Shaping a nanobody against a beta/gamma crystallin from Yoonia

The target, a Yoonia beta/gamma crystallin or possibly one domain of it: MLKILLCLMVFASPALAQEPMNATQFETYVEGRTITFLYPGGSTGTESYLTNRRVMWSSQEGICLYGVWYASKGDICFRYDHDPIPKCWRVYLEPDGMRSIFTNNPPYTEIYEMRDRTDPLICHDLNS

The starting nanobody: EVQLVESGGGLVQAGGSLRLSCVASGIDIGKHFMAWYRQPPGNERDWVATITGDHTAYADSVKGRFTVSRDNAKNTLYLQMNSLEPEDTATYYCWDFSNDIWGQGTLVTVSS

Predicted starting complex, target first:
Amino acid sequence: MLKILLCLMVFASPALAQEPMNATQFETYVEGRTITFLYPGGSTGTESYLTNRRVMWSSQEGICLYGVWYASKGDICFRYDHDPIPKCWRVYLEPDGMRSIFTNNPPYTEIYEMRDRTDPLICHDLNS
Amino acid sequence: EVQLVESGGGLVQAGGSLRLSCVASGIDIGKHFMAWYRQPPGNERDWVATITGDHTAYADSVKGRFTVSRDNAKNTLYLQMNSLEPEDTATYYCWDFSNDIWGQGTLVTVSS
């Protein structure tokens, strides 16, 4: 009886994450974390994921963007407070971290989670 | 204060060329994901071109005709537009993804 359950696991390959992350998967992965992302040109940006789907983003020390994320049409979208145009990403979780494809237009620009590096997020605009 | 200021727009005949500039202050554009967008009259903003590091990409409608580049020493983003068509008429914006800041735009009008 117990050996039959083991047979079900023999070919249950984790071919699994060919689908983009949904809202629940994304929230579970990111909430409470600070994650640094790598652009194709070698520059980086860092995002802190707060409660209630709030975010803080910085790619230049002392300058931060504040906003929210939400799911839309299979994408994870970010709306920052001063920009009415959301930034949307198709997000895949791979063995070495998230791979995100920019989908606003067109879907070929990619950024990658840096699992081996987390830059602190430093904001100087809090004094106003 | 972070600012992007576009210039170089104007009236040009079809088949002509223009070079747009976007001068940045308060940021180092060499470290940022930068793009050009355009807004045709009465329409939404459309992506035109992207540059991050030395990596560039273009919308199909402008590929082969437009070139995005930057001069990091001058902190300036450029869009060279060749073989202009009336359909290229729009307000052109530079965009700093990293700070989510748009310029004020520069109008390009292409007449037949």

The target site combines strand residues, including the aromatics Tyr39, Trp57, Tyr80, Trp89 and Phe102, with loops bearing Ser59 and Gln60, His82 to Ile85, and Asn105 to Pro107. Numbering runs sequentially along each chain, without an antibody scheme. All structures and outcomes here are computed, and none is measured at the bench.

Each variant is compared with the template, the best design so far. At first this is the starting nanobody, which the prediction cannot place reliably on the target.

What does Phe33→Leu + Asn99→Arg, in the binder's CDR1 and CDR3, do? The variant ranks worse. It trades an aromatic ring for a branched chain and an amide for a long, positive side chain. Neither design has a dependable pose, so contacts cannot explain the difference.

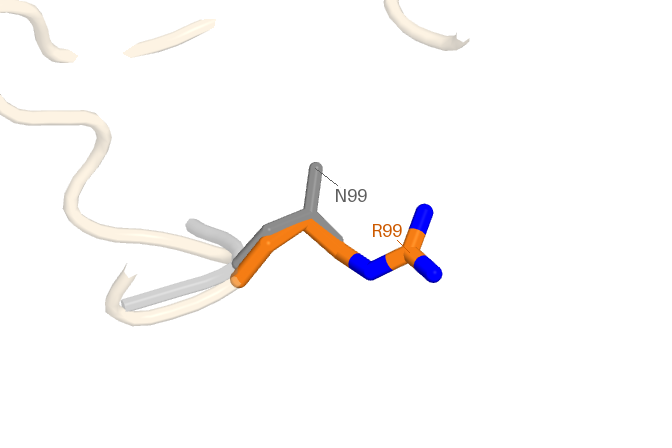
Asn99→Arg, with no target residue near enough to draw; close-ups show old side chains in gray, new ones in orange and target residues in blue. These views use one predicted model apiece and draw its polar contacts as dashes; a bond that most other predictions lack is treated as absent in the text.

What about His32→Arg + Asn99→Ser, in the same loops? Predicted binding is far stronger, and this becomes the template. A defined pose appears, in which binder Arg32 grazes target Pro40 and Ser43, while binder Ser99 lies lightly against target Ser59, Gln60 and Leu65. Such faint contacts hardly account for the gain. The pair may instead let the neighboring loop residues settle, and neither substitution can be credited alone.

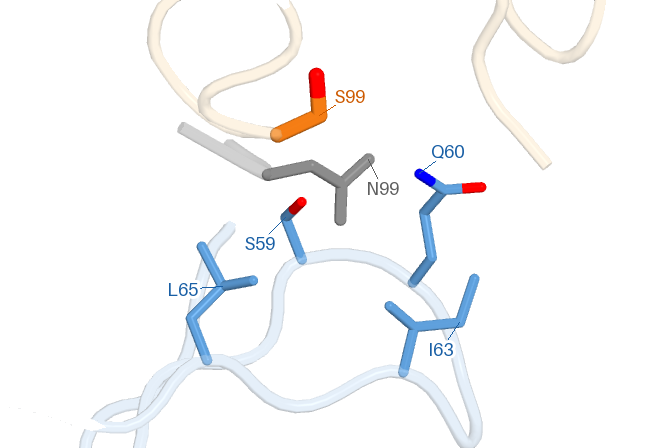
Asn99→Ser beside target Ser59, Gln60, Ile63 and Leu65.

How does Thr52→Ile + Phe97→Tyr, in CDR2 and CDR3, fare? It ranks far worse. Binder Ile52 keeps threonine's contact with target Pro107 and adds Pro40 and Thr109. Binder Tyr97 lies against target Tyr39, Lys87, Trp89 and Phe102, as phenylalanine does, and gains a hydrogen bond to Trp89 and a backbone one to Lys87. The added contacts leave the loss unexplained, and they warn against judging an interface by how much it touches.

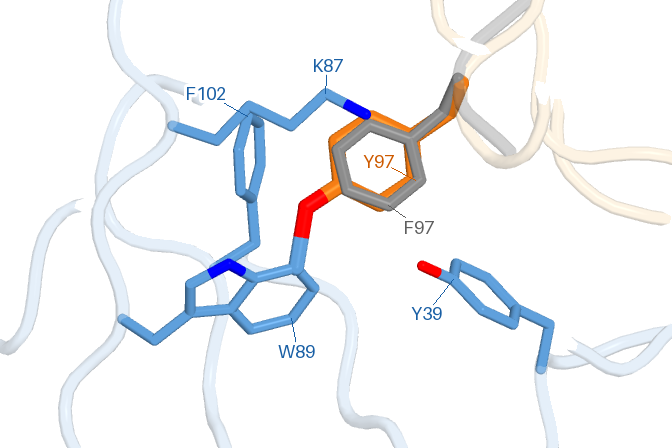
Phe97→Tyr among target Tyr39, Lys87, Trp89 and Phe102.

What follows from Ser99→Leu alone, in CDR3? It is expected to reduce affinity sharply. Serine only brushes target Ser59, Gln60 and Leu65, yet with leucine no reliable pose remains. The designs with asparagine or arginine here also lack one, which suggests that this spot has room only for a small side chain.

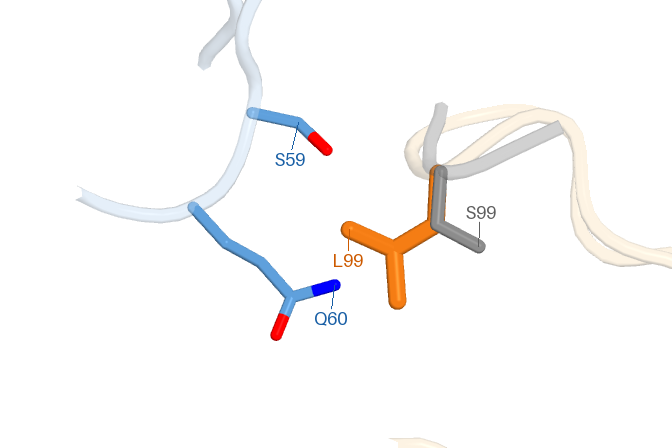
Ser99→Leu near target Ser59 and Gln60.

How do the CDR1 neighbors respond to Arg32→Gln + Phe33→Leu? The pair is predicted to destabilize the complex severely. Binder Gln32 forms a hydrogen bond to target Ser43, which arginine only grazes, but Leu33 keeps just Thr109 and loses the ring's contact with target Phe102. Binder Phe97 picks up target Thr109 and Ile111, while binder Ala57 loses target Pro107, Ser98 its backbone bond to target Trp57, and Asp100 its packing on target His82. Losing the ring may loosen the whole arrangement, though glutamine could share the blame.

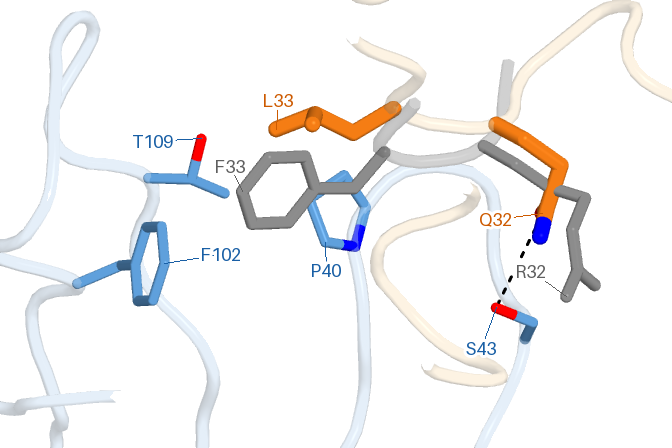
Arg32→Gln + Phe33→Leu with target Pro40, Ser43, Phe102 and Thr109.

What is the effect of Ala57→Ser in CDR2? Predicted binding is much weaker. The binder's alanine rests against target Pro106 and Pro107, whereas serine reaches only Pro106. Proline rings offer a nonpolar surface and no hydrogen bond donor, so a hydroxyl here probably gives up water with little in return.

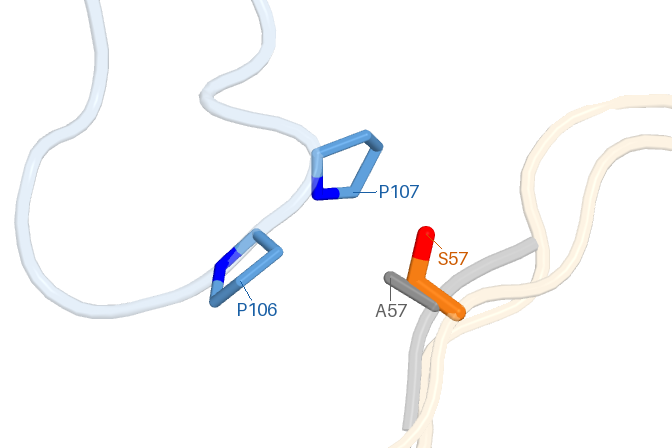
Ala57→Ser beside target Pro106 and Pro107.

Where does Thr50→Lys + Asp100→Trp, in CDR2 and CDR3, lead? This variant ranks far below the template, and its pose shifts. Binder Thr50 rests on target Pro107, while lysine finds no steady partner. Binder Asp100 hydrogen bonds to target His82 and forms a salt bridge with Lys87, despite sitting near the like-charged Asp83. Tryptophan gives up these bonds to lie against target Trp57, Lys87, Trp89, Phe102 and Thr109. Binder Ala57 also leaves both prolines, and Ser98 loses its backbone bond to target Trp57. The new aromatic packing apparently cannot repay these losses.

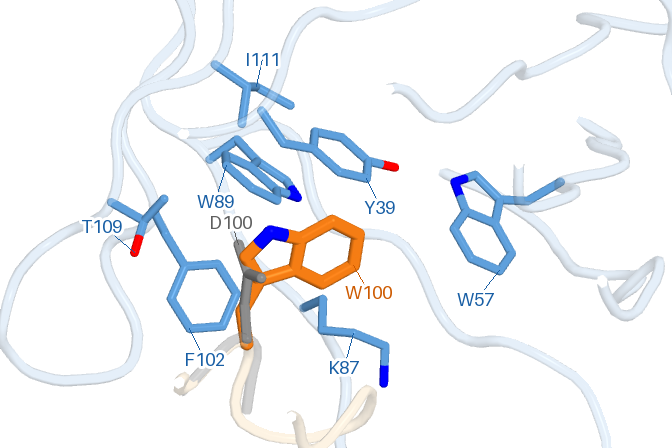
Asp100→Trp with target Tyr39, Trp57, Lys87, Trp89, Phe102, Thr109 and Ile111.

What happens with Thr52→Asn + Trp95→Tyr, again in CDR2 and CDR3? A large drop in affinity is expected. In the template, binder Thr52 contacts target Pro107 and binder Trp95 lies against target Lys87, but the variant has no trustworthy pose. A more polar group by the proline or a smaller ring by the lysine could each be responsible.

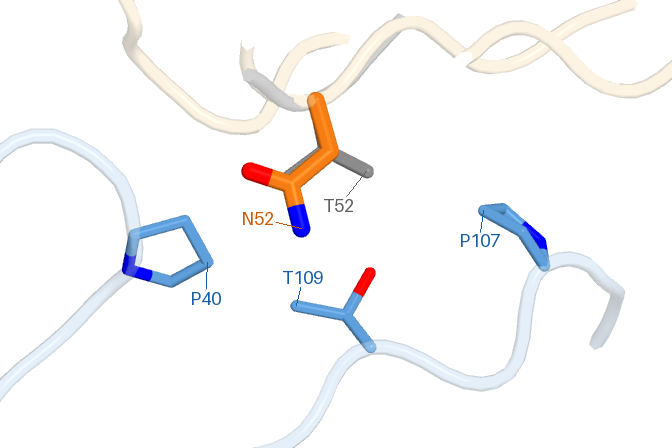
Thr52→Asn near target Pro40, Pro107 and Thr109.

And Ser98→Val, in CDR3? It is expected to enhance affinity and joins the template. Binder Val98 preserves serine's backbone hydrogen bonds to target Trp57 and Ser59 and its contact with Tyr39, and adds packing on Ser43. Valine favors an extended backbone, so it plausibly steadies those bonds while offering the tyrosine more nonpolar surface.

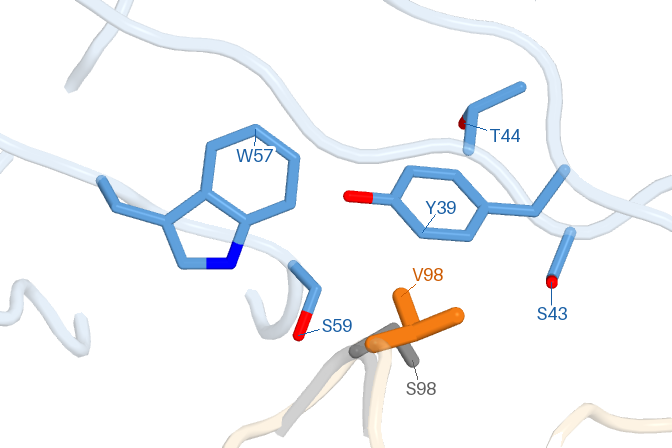
Ser98→Val with target Tyr39, Ser43, Thr44, Trp57 and Ser59.

What comes of Arg32→His + Thr56→Ile, in CDR1 and CDR2? The ranking is essentially unchanged, and the template stays. Binder His32 brushes target Ser43 but no longer Pro40, and position 56 makes no lasting contact either way. Elsewhere, binder Phe33 trades target Phe102 for Pro40, Phe97 trades target Lys87 for Thr109, and Tyr37 loses target Ile85. Since histidine is tolerated at 32, Ser99 may have been the larger part of the earlier gain.

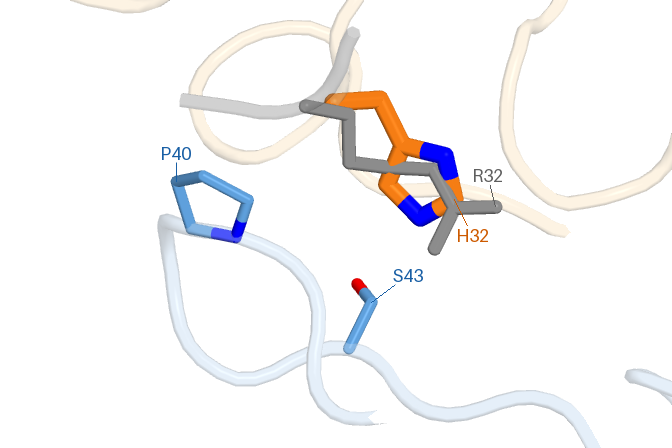
Arg32→His beside target Pro40 and Ser43.

How does His55→Leu in CDR2 compare? Predicted binding is about the same, so histidine is retained. Leucine turns a glancing contact with target Pro107 into real packing. Nonpolar chemistry suits a proline, but this position seems too peripheral to matter much.

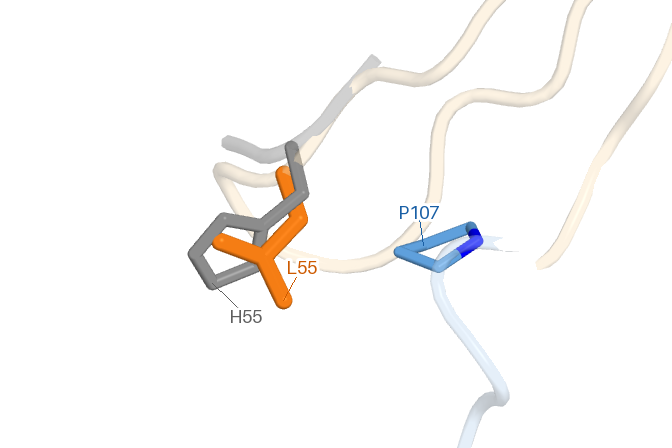
His55→Leu next to target Pro107.

What does Thr52→Val + Ala57→Leu, both in CDR2, bring? It is predicted to destabilize the complex greatly. Binder residue 52 moves from target Pro107 to Pro40, and Leu57 keeps Pro107 but loses Pro106. Binder Phe33 loses target Phe102, Phe97 exchanges target Lys87 for Thr109, and Val98 loses its backbone bond to target Ser59. Extra bulk against the prolines may push the binder out of register.

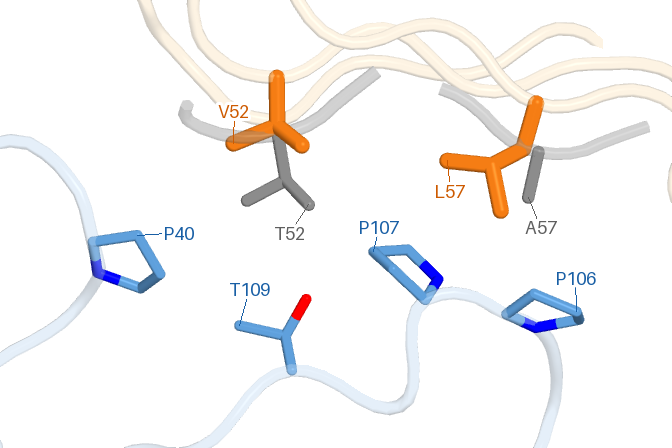
Thr52→Val + Ala57→Leu with target Pro40, Pro106, Pro107 and Thr109.

What if the charge in CDR3 is reversed by Asp100→Lys? Predicted binding is far weaker, and the pose becomes uncertain. Lysine might complement target Asp83, but it replaces the salt bridge to target Lys87 with likely repulsion. Its long chain may also disturb the bonds that aspartate makes to target His82.

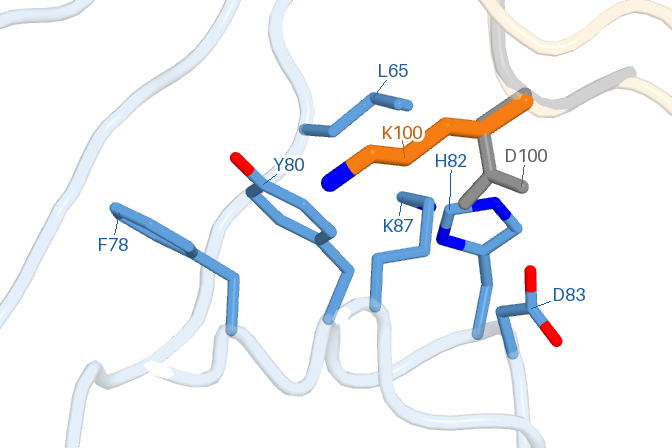
Asp100→Lys near target Leu65, Phe78, Tyr80, His82, Asp83 and Lys87.

How does Phe33→Trp + Asp100→His, in CDR1 and CDR3, turn out? It ranks better and becomes the template. Binder Trp33 keeps target Phe102 and Thr109 and extends to Tyr39, Pro40 and Trp89. Binder His100 gives up the salt bridge but escapes the like charge of target Asp83, retains the backbone bond to His82, and packs against target Trp57, Leu65 and Tyr80. Binder Trp95 gains target Asp83, while Phe97 loses target Tyr39 and Lys87, and Tyr37 its hydrogen bond to target Asn105. Both new rings appear to suit this aromatic surface, though their contributions cannot be separated.

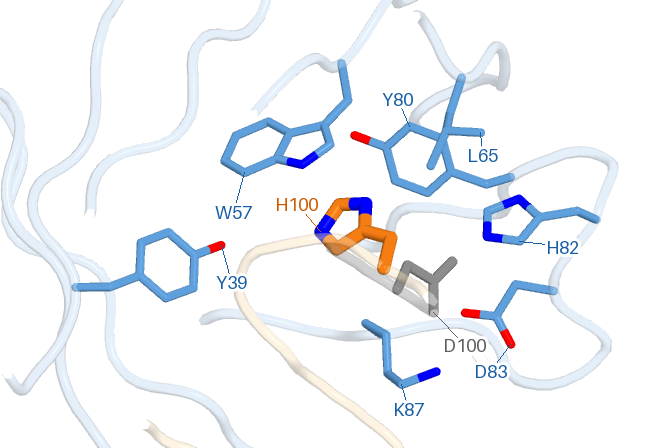
Asp100→His with target Tyr39, Trp57, Leu65, Tyr80, His82, Asp83 and Lys87.

What is the result of Thr52→Ser + Ala57→Ile in CDR2? Affinity is expected to fall steeply. Binder Thr52 now lightly touches target Pro40, Pro107 and Thr109, and serine keeps only Pro40. Binder Ile57 still meets target Pro106 and Pro107, and Tyr37 regains its bond to target Asn105. These modest changes do not explain so large a loss, though crowding at the prolines is possible.

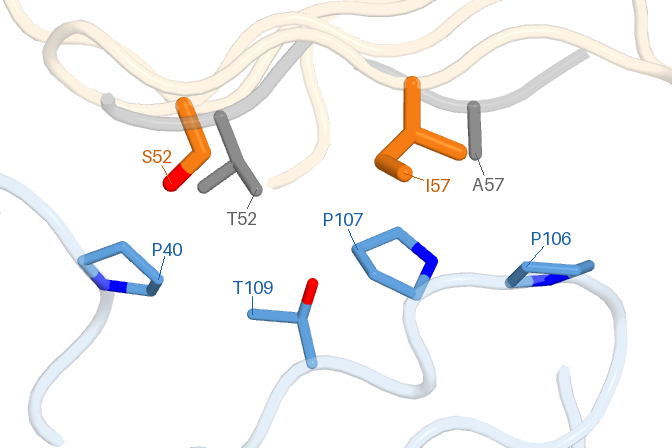
Thr52→Ser + Ala57→Ile with target Pro40, Pro106, Pro107 and Thr109.

And Ala57→Trp by itself, in CDR2? The variant ranks worse. The new ring contacts target Pro106 and Pro107, as alanine does, but binder Trp33 loses target Pro40. Aromatic rings often stack well on proline, which may soften the penalty, yet the bulk seems to displace the binder.

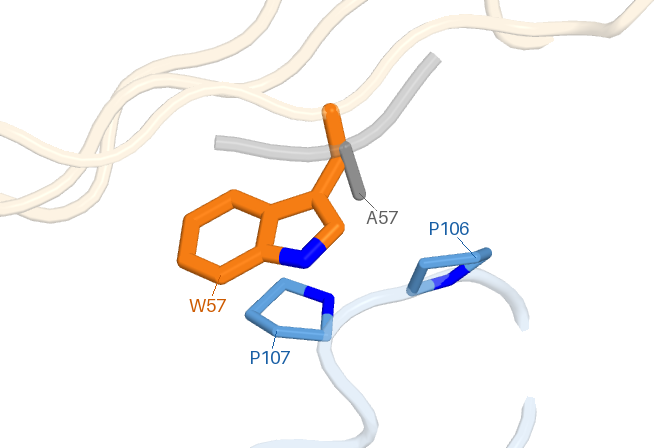
Ala57→Trp against target Pro106 and Pro107.

The best design carries His32→Arg + Phe33→Trp + Ser98→Val + Asn99→Ser + Asp100→His. It ranks far better than the start and has a confidently predicted interface.

Its sequence: EVQLVESGGGLVQAGGSLRLSCVASGIDIGKRWMAWYRQPPGNERDWVATITGDHTAYADSVKGRFTVSRDNAKNTLYLQMNSLEPEDTATYYCWDFVSHIWGQGTLVTVSS

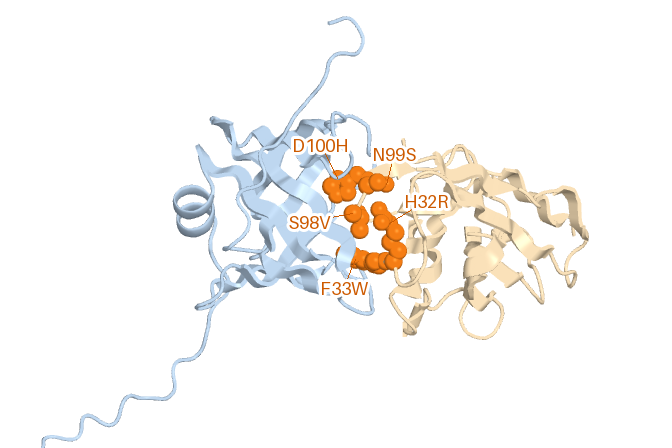
The whole final complex, with the target in pale blue, the binder in pale orange and side chains that differ from the start as orange spheres.

The predictions favor aromatic binder residues at the center: Trp33 and Phe97 against the target patch around Phe102, Trp95 on target Asp83 and Lys87, and His100 against target Trp57, Leu65 and Tyr80. Binder Val98 and His100 add backbone bonds to target Trp57 and His82, with a small serine between them. The target's Pro106 and Pro107 are best met by compact side chains, namely binder Thr50 and Ala57, with Thr52 nearby.

The binder's framework completes the interface. Tyr37, Arg45 and Trp102 gather around target Ile85, Trp47 hydrogen bonds to target Asn105, and Glu1 and Val2 reach target Ile63 and Gln60, although none of these binder positions is varied here. Binder positions 32, 55 and 56 appear more forgiving.

The predictions disfavor bulk at binder position 99, a hydroxyl or a large side chain at 57, and lysine at 100. Replacing Thr52 or shrinking Phe33 also looks risky, though those substitutions only appear in pairs.